# Side-chain chemistry at a minibinder interface with RecX

The site on regulatory protein RecX, from a termite gut metagenome, posed a mixed chemical problem. A binder had to cover a hydrophobic helix face, satisfy exposed backbone amides at the start of that helix, and accommodate a nearby basic patch. All structures and binding changes described here were computed by a model, not measured.

Target sequence: MNGKYALFYALLHNLRGYEKEAAVQDFTDGRTTHLSDLSAKEYRDICNYLQGIVNMDAGRRKAGSRVLNLLTEMGFKTTKKEDWALIDRFLLDKRIAGKKYRELSTSELRELAVKLCSMRDKGYHAKEMINSHEQYR

Starting 82-residue minibinder: MFEEKEKQGKKKMKELLEEYKKDGDAEKFMQKLFALERKFEDKAEAYVAEHPEAAEEAEEFRMRLFEVAVELAKEVDELAEQ

Backbone model:
Amino acid sequence: MNGKYALFYALLHNLRGYEKEAAVQDFTDGRTTHLSDLSAKEYRDICNYLQGIVNMDAGRRKAGSRVLNLLTEMGFKTTKKEDWALIDRFLLDKRIAGKKYRELSTSELRELAVKLCSMRDKGYHAKEMINSHEQYR
Amino acid sequence: MFEEKEKQGKKKMKELLEEYKKDGDAEKFMQKLFALERKFEDKAEAYVAEHPEAAEEAEEFRMRLFEVAVELAKEVDELAEQ
């Protein structure tokens, strides 16, 4: 580790909950849990593998933040558990998203952002959308 | 608001690399790097709590500092091979 594997640990740090042994084990299909067992090529490849996961995670976080920003602009509150129950209830409509917020992929979040932008531009508010939500199906 | 914080974060991270070049202590470099990332993440989270419309901008800021951290960690790997 001590400087020889700094890139690996820098990438892994962004993936909270993903442990070093698990990452090495996953990448090597169970062959090892030790970075020292990797060839120079394998080390480059696992770093590229982790970079890909980081990029997907960052893309999802960014898309999610845009959705959250749009929801707050439309009047949804996001600070309490009850607030999220209302948001998820709104999102579960198949014409909106068909899934709860945490279940949405990056591409689904991007599609949702487009829909929310349109609704915001038409003047829709959270209370109106919750009440008229039953009519959209 | 994030432009100035980004400049500060990049400067501090580059200073960590210079410390590594002097003492060769990769563990200390990584510990300080992660602490610095957490510090700026906490600042961004606090700002977004009061300014929810900045959530996307804050995420972009976090990613830009992370990219610098990755570049510096890669440089540490290269120096350790010498």

Initially, M30 and F34 on binder helix 2 covered target A6, Y9, A10 and H13. Binder helix 3 ran from target R61, K62 and R66 to the target's N-terminus. Each round mutated the best design so far and was compared with it.

## Round 1: E59L and K74M

E59L with K74M decreased predicted affinity, and neither was kept. Both helix 3 positions retained their target partners, R61 and K62 for position 59 and L7 for position 74. Removing an acid beside basic residues may have been costly, although the mutations were not separated.

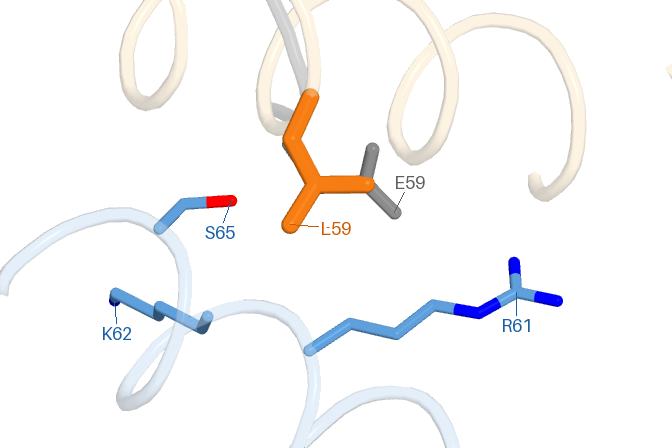
E59L beside target R61, K62 and S65, with the old side chain gray, the new one orange and target residues blue. Only one of the repeated predictions is pictured each time, with dashes for its possible hydrogen bonds; a bond that most other predictions lack is treated as absent in the text.

## Round 2: K74Y and V76S

Predicted affinity decreased with K74Y and V76S, which were discarded. The original helix 3 residues lay against target L7 and A6, respectively. The mutant could not be placed reliably, so its contacts offered no explanation.

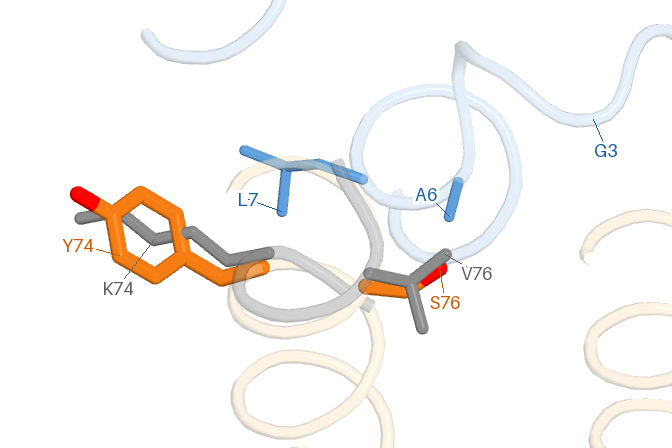
V76S and K74Y near target G3, A6 and L7.

## Round 3: D77E

D77E increased predicted affinity and was carried forward. Near the end of binder helix 3, aspartate had hydrogen-bonded to target Y43 and the backbone of Y5, A6 and L7. Glutamate kept these bonds except that to Y5 and added packing against target K4 and Y43, while binder V70 lost target L11. A carboxylate suits the free amides at a helix start, and the longer side chain perhaps reached them more comfortably.

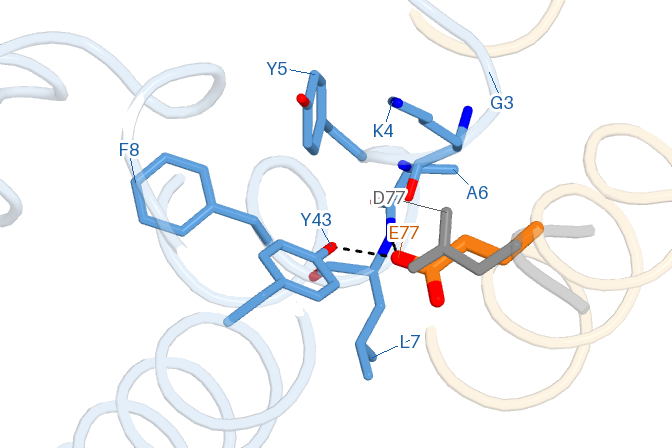
D77E among target K4, Y5, A6, L7 and Y43.

## Round 4: E27L and A80E

E27L and A80E left predicted affinity about the same and were not adopted. On helix 2, leucine rested against target M1, which glutamate had only grazed. On helix 3, position 80 kept target G3 but lost K4. Small gains and losses may have cancelled.

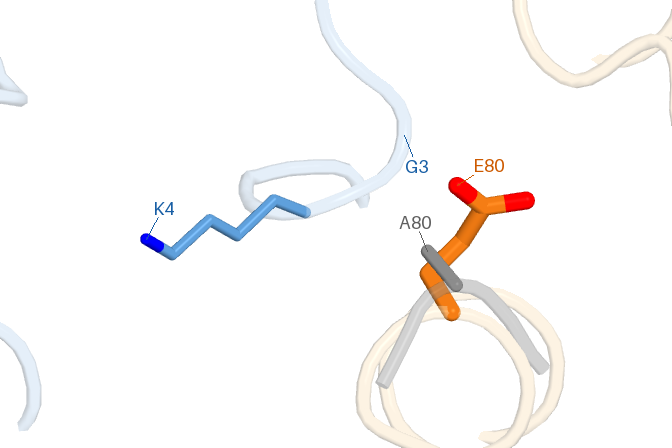
A80E beside target G3 and K4.

## Round 5: A73G and E77D

Combining A73G with E77D decreased predicted affinity, so both were dropped. Glycine removed the helix 3 methyl group that had rested on target A6, and it generally destabilizes helices. Aspartate regained the backbone bond to target Y5 but stopped packing against L7. Given round 3, the reversion probably contributed.

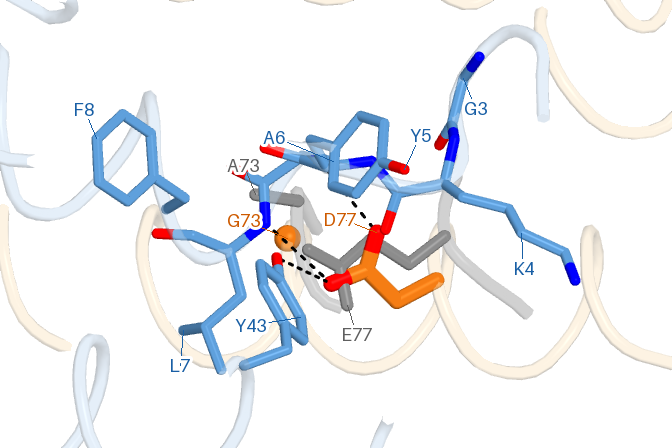
E77D and A73G near target Y5, A6, L7 and Y43.

## Round 6: M30L and F66V

Predicted affinity increased with M30L and F66V, and both were retained. Leucine kept target M1, A6 and Y9 but released A10. On helix 3, valine kept target N14 but released L11 and V54, which binder V70 and M63 respectively took up. Binder E41 also formed a salt bridge with target R61. The more compact pair may have let the helices settle better, but neither mutation was tested alone.

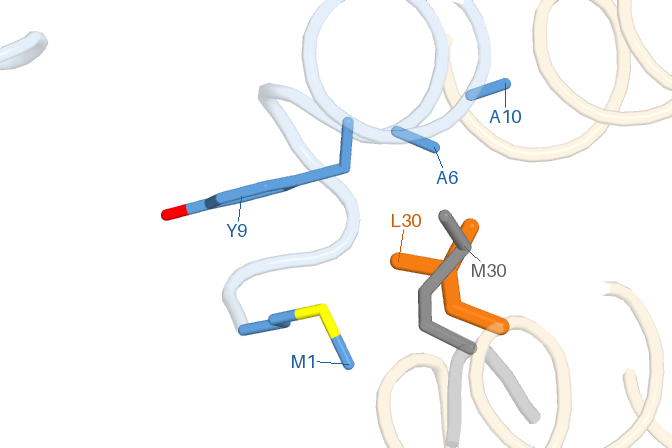
M30L against target M1, A6, Y9 and A10.

## Round 7: E53S

E53S made no appreciable difference to predicted affinity and was set aside. This loop position went from brushing target N69 to forming a backbone hydrogen bond with it, apparently worth little at the interface edge.

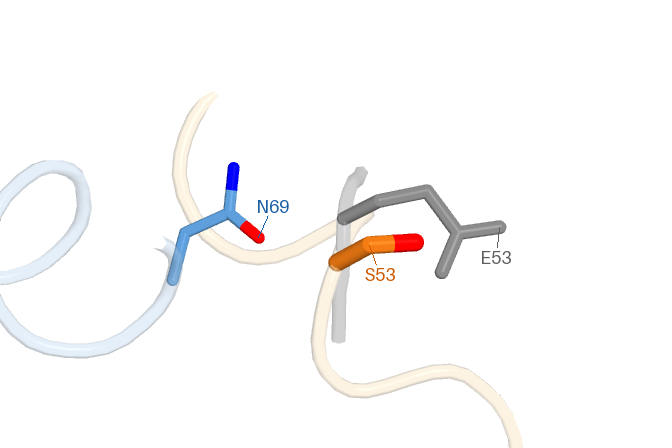
E53S beside target N69.

## Round 8: E41K and V66A

Together, E41K and V66A decreased predicted affinity and were rejected. The charge reversal on helix 2 removed the salt bridge to target R61, while alanine scarcely reached target N14. Binder M63 also lost target V54. Either poorer charge matching or thinner packing could have been responsible.

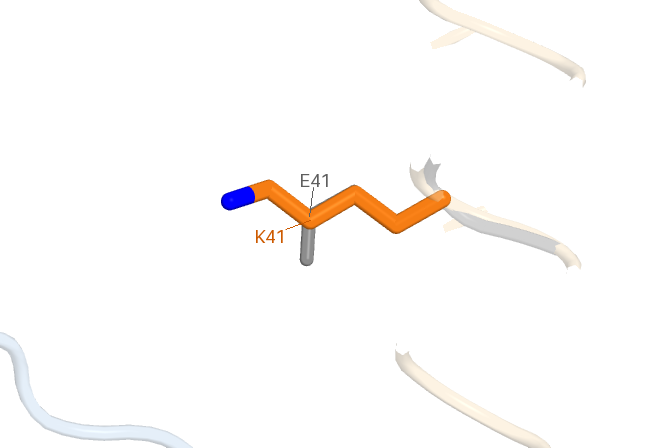
E41K, with the old binder laid onto the new pose and no target residue close enough to draw.

## Round 9: E37Q and E60D

E37Q with E60D increased predicted affinity, and both joined the best design so far. On helix 2, glutamate had only skimmed target H13 and N14, whereas glutamine, whose amide can both donate and accept, hydrogen-bonded to N14. On helix 3, aspartate preserved the salt bridge to target K62 without the earlier packing. The bridge from binder E41 to target R61 disappeared, suggesting it was dispensable.

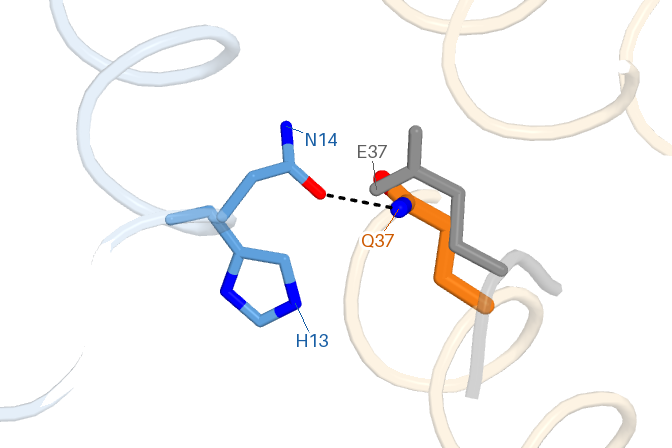
E37Q beside target H13 and N14.

## Round 10: Q37L

Predicted affinity decreased with Q37L, so glutamine stayed. Leucine could not hydrogen-bond to target N14 and made only glancing contact there. Although binder E41 regained target R61, this did not compensate, which supported a role for the amide at position 37.

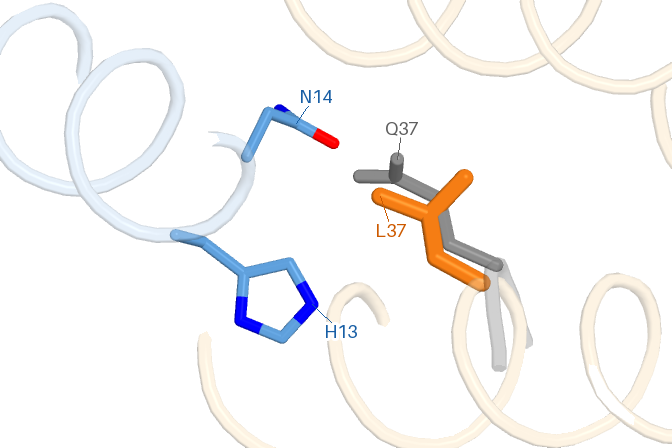
Q37L near target H13 and N14.

## Round 11: F34T and A73Y

F34T and A73Y decreased predicted affinity sharply and were discarded. Threonine kept target H13 but lost Y9 and A10, which the aromatic ring had covered. Tyrosine extended from target A6 to A10, while binder L30, Q37 and V70 lost their respective contacts with target A6, N14 and L11. Shifting bulk between the helices probably disturbed their fit.

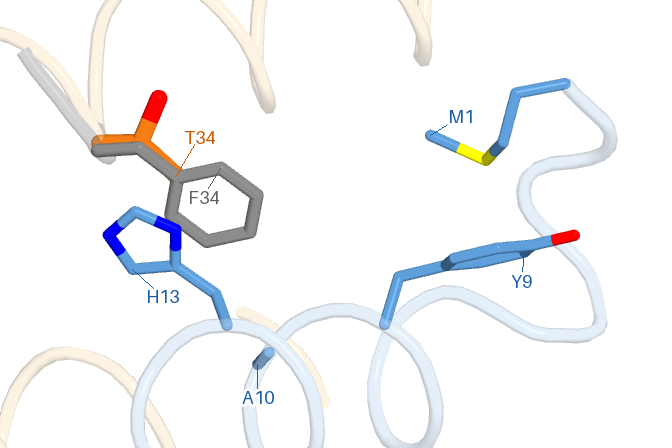
F34T facing target M1, Y9, A10 and H13.

## Round 12: E56D and E77D

With E56D and E77D, predicted affinity decreased, and both glutamates stayed. Position 56, early in helix 3, added a salt bridge and backbone bond to its target partner K62. Position 77 gained backbone bonds to target Y5 and A6 but lost packing against K4 and Y43. The richer bonding did not explain the result, which nevertheless matched the earlier preference for binder E77.

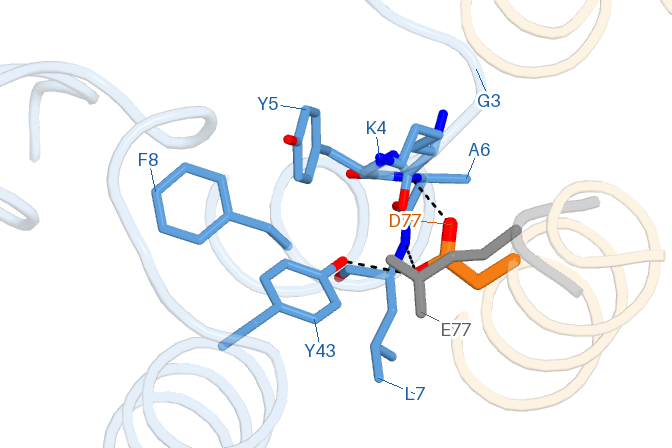
E77D among target K4, Y5, A6, L7 and Y43.

## Round 13: Q31Y and A73M

Q31Y with A73M brought a large decrease in predicted affinity, and neither was kept. On helix 2, position 31 lost its faint contact with target M1. Methionine reached beyond target A6 to A10, while binder L30 and V70 lost target A6 and L11. The resemblance to round 11 suggested crowding at position 73.

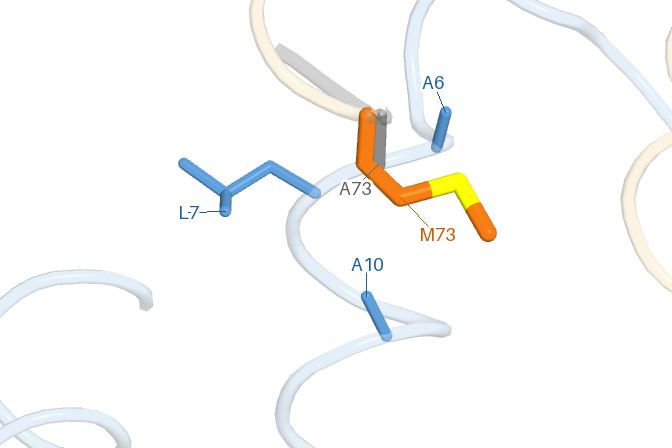
A73M against target A6, L7 and A10.

## Round 14: E77F and A80I

Predicted affinity decreased steeply with E77F and A80I, which were dropped. Phenylalanine still touched target Y43 but lost the hydrogen bonds to it and to the L7 backbone. Isoleucine kept target G3 and added K4. Losing the carboxylate seemed the likelier cause.

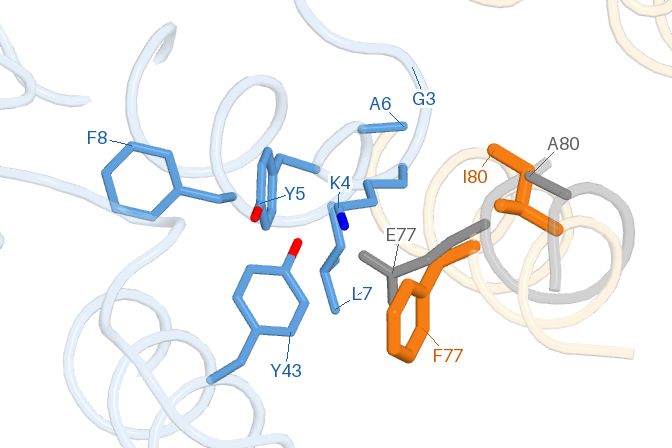
E77F and A80I near target G3, K4, L7 and Y43.

## Round 15: E53A

After E53A, predicted affinity was essentially unchanged, and glutamate remained. Marginal contacts with target N69 and T72 gave way to a backbone bond to N69. As with serine, side-chain identity appeared unimportant here.

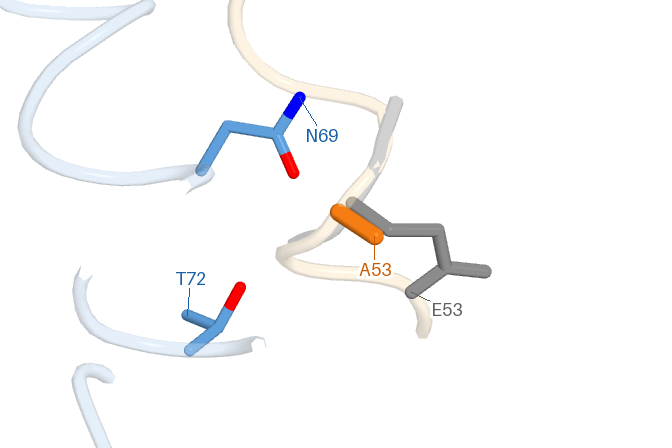
E53A beside target N69 and T72.

## Round 16: L30W and E56Q

L30W and E56Q greatly decreased predicted affinity and were rejected. Tryptophan exchanged target M1 for A10, and binder V70 lost target L11. Glutamine left target K62 for S65, R66 and a hydrogen bond to N69. Excess bulk, reduced charge complementarity, or both may have been responsible.

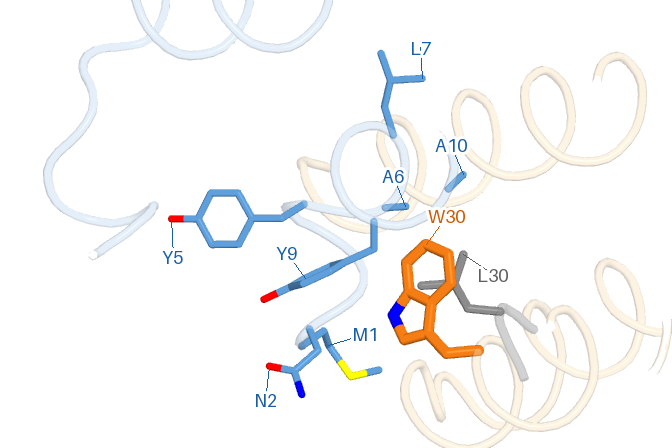
L30W facing target M1, A6, Y9 and A10.

## Round 17: E27F and E77M

Pairing E27F with E77M caused a large decrease in predicted affinity, and neither was adopted. Binder E27 had hardly reached target M1, whereas binder E77 had hydrogen-bonded to target L7 and Y43. No reliable binding arrangement emerged, so the missing carboxylate remained only a plausible explanation.

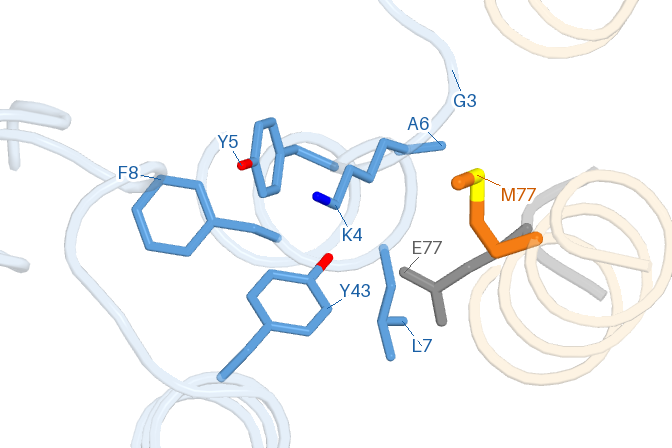
E77M near target K4, L7 and Y43.

## Round 18: K12L and F40Y

K12L and F40Y left predicted affinity roughly level and were not retained. These positions, on helices 1 and 2, made no persistent target contact before or after mutation, consistent with the neutral result.

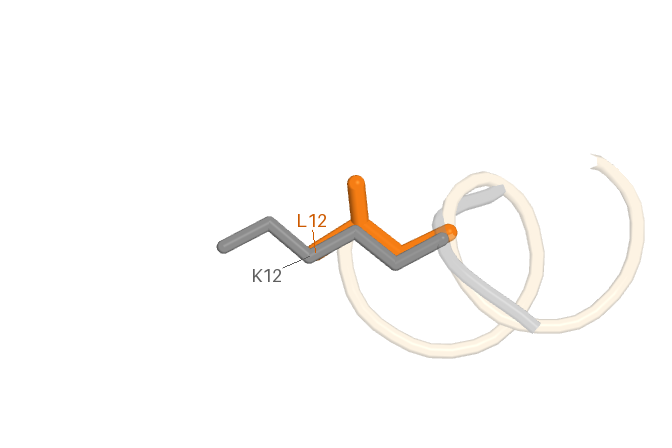
K12L, with no target residue near enough to draw.

## The design with M30L, E37Q, E60D, F66V and D77E

The best design overall carried these five mutations. Its predicted affinity was far higher than at the start, and its interface was modelled with confidence.

Final sequence: MFEEKEKQGKKKMKELLEEYKKDGDAEKFLQKLFALQRKFEDKAEAYVAEHPEAAEEAEDFRMRLVEVAVELAKEVEELAEQ

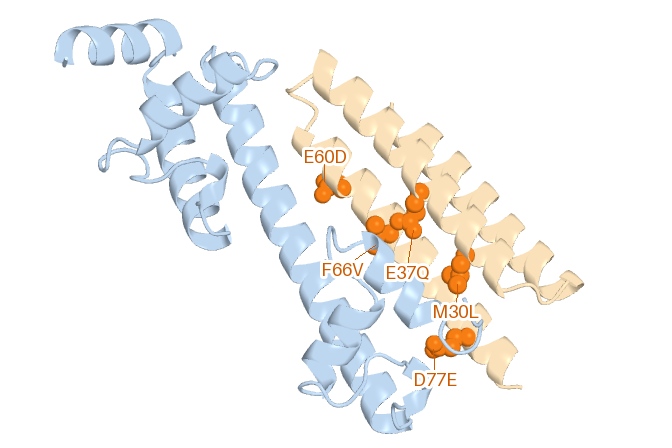
The final complex, with the target pale blue, the binder pale orange and side chains that differ from the start as orange spheres.

On the evidence of single mutations, the predictions favored glutamate at binder position 77, against target Y43 and the helix start, and glutamine at 37, bonded to target N14. Paired mutations more tentatively supported a close hydrophobic fit from binder L30, F34, V66 and A73, with acids at binder positions 56, 59 and 60 facing target R61 and K62. The changes at binder positions 12, 40 and 53 mattered little. The predictions argued against designs with bulky residues at 73, tryptophan at 30, threonine at 34, or hydrophobic replacements at 37 and 77.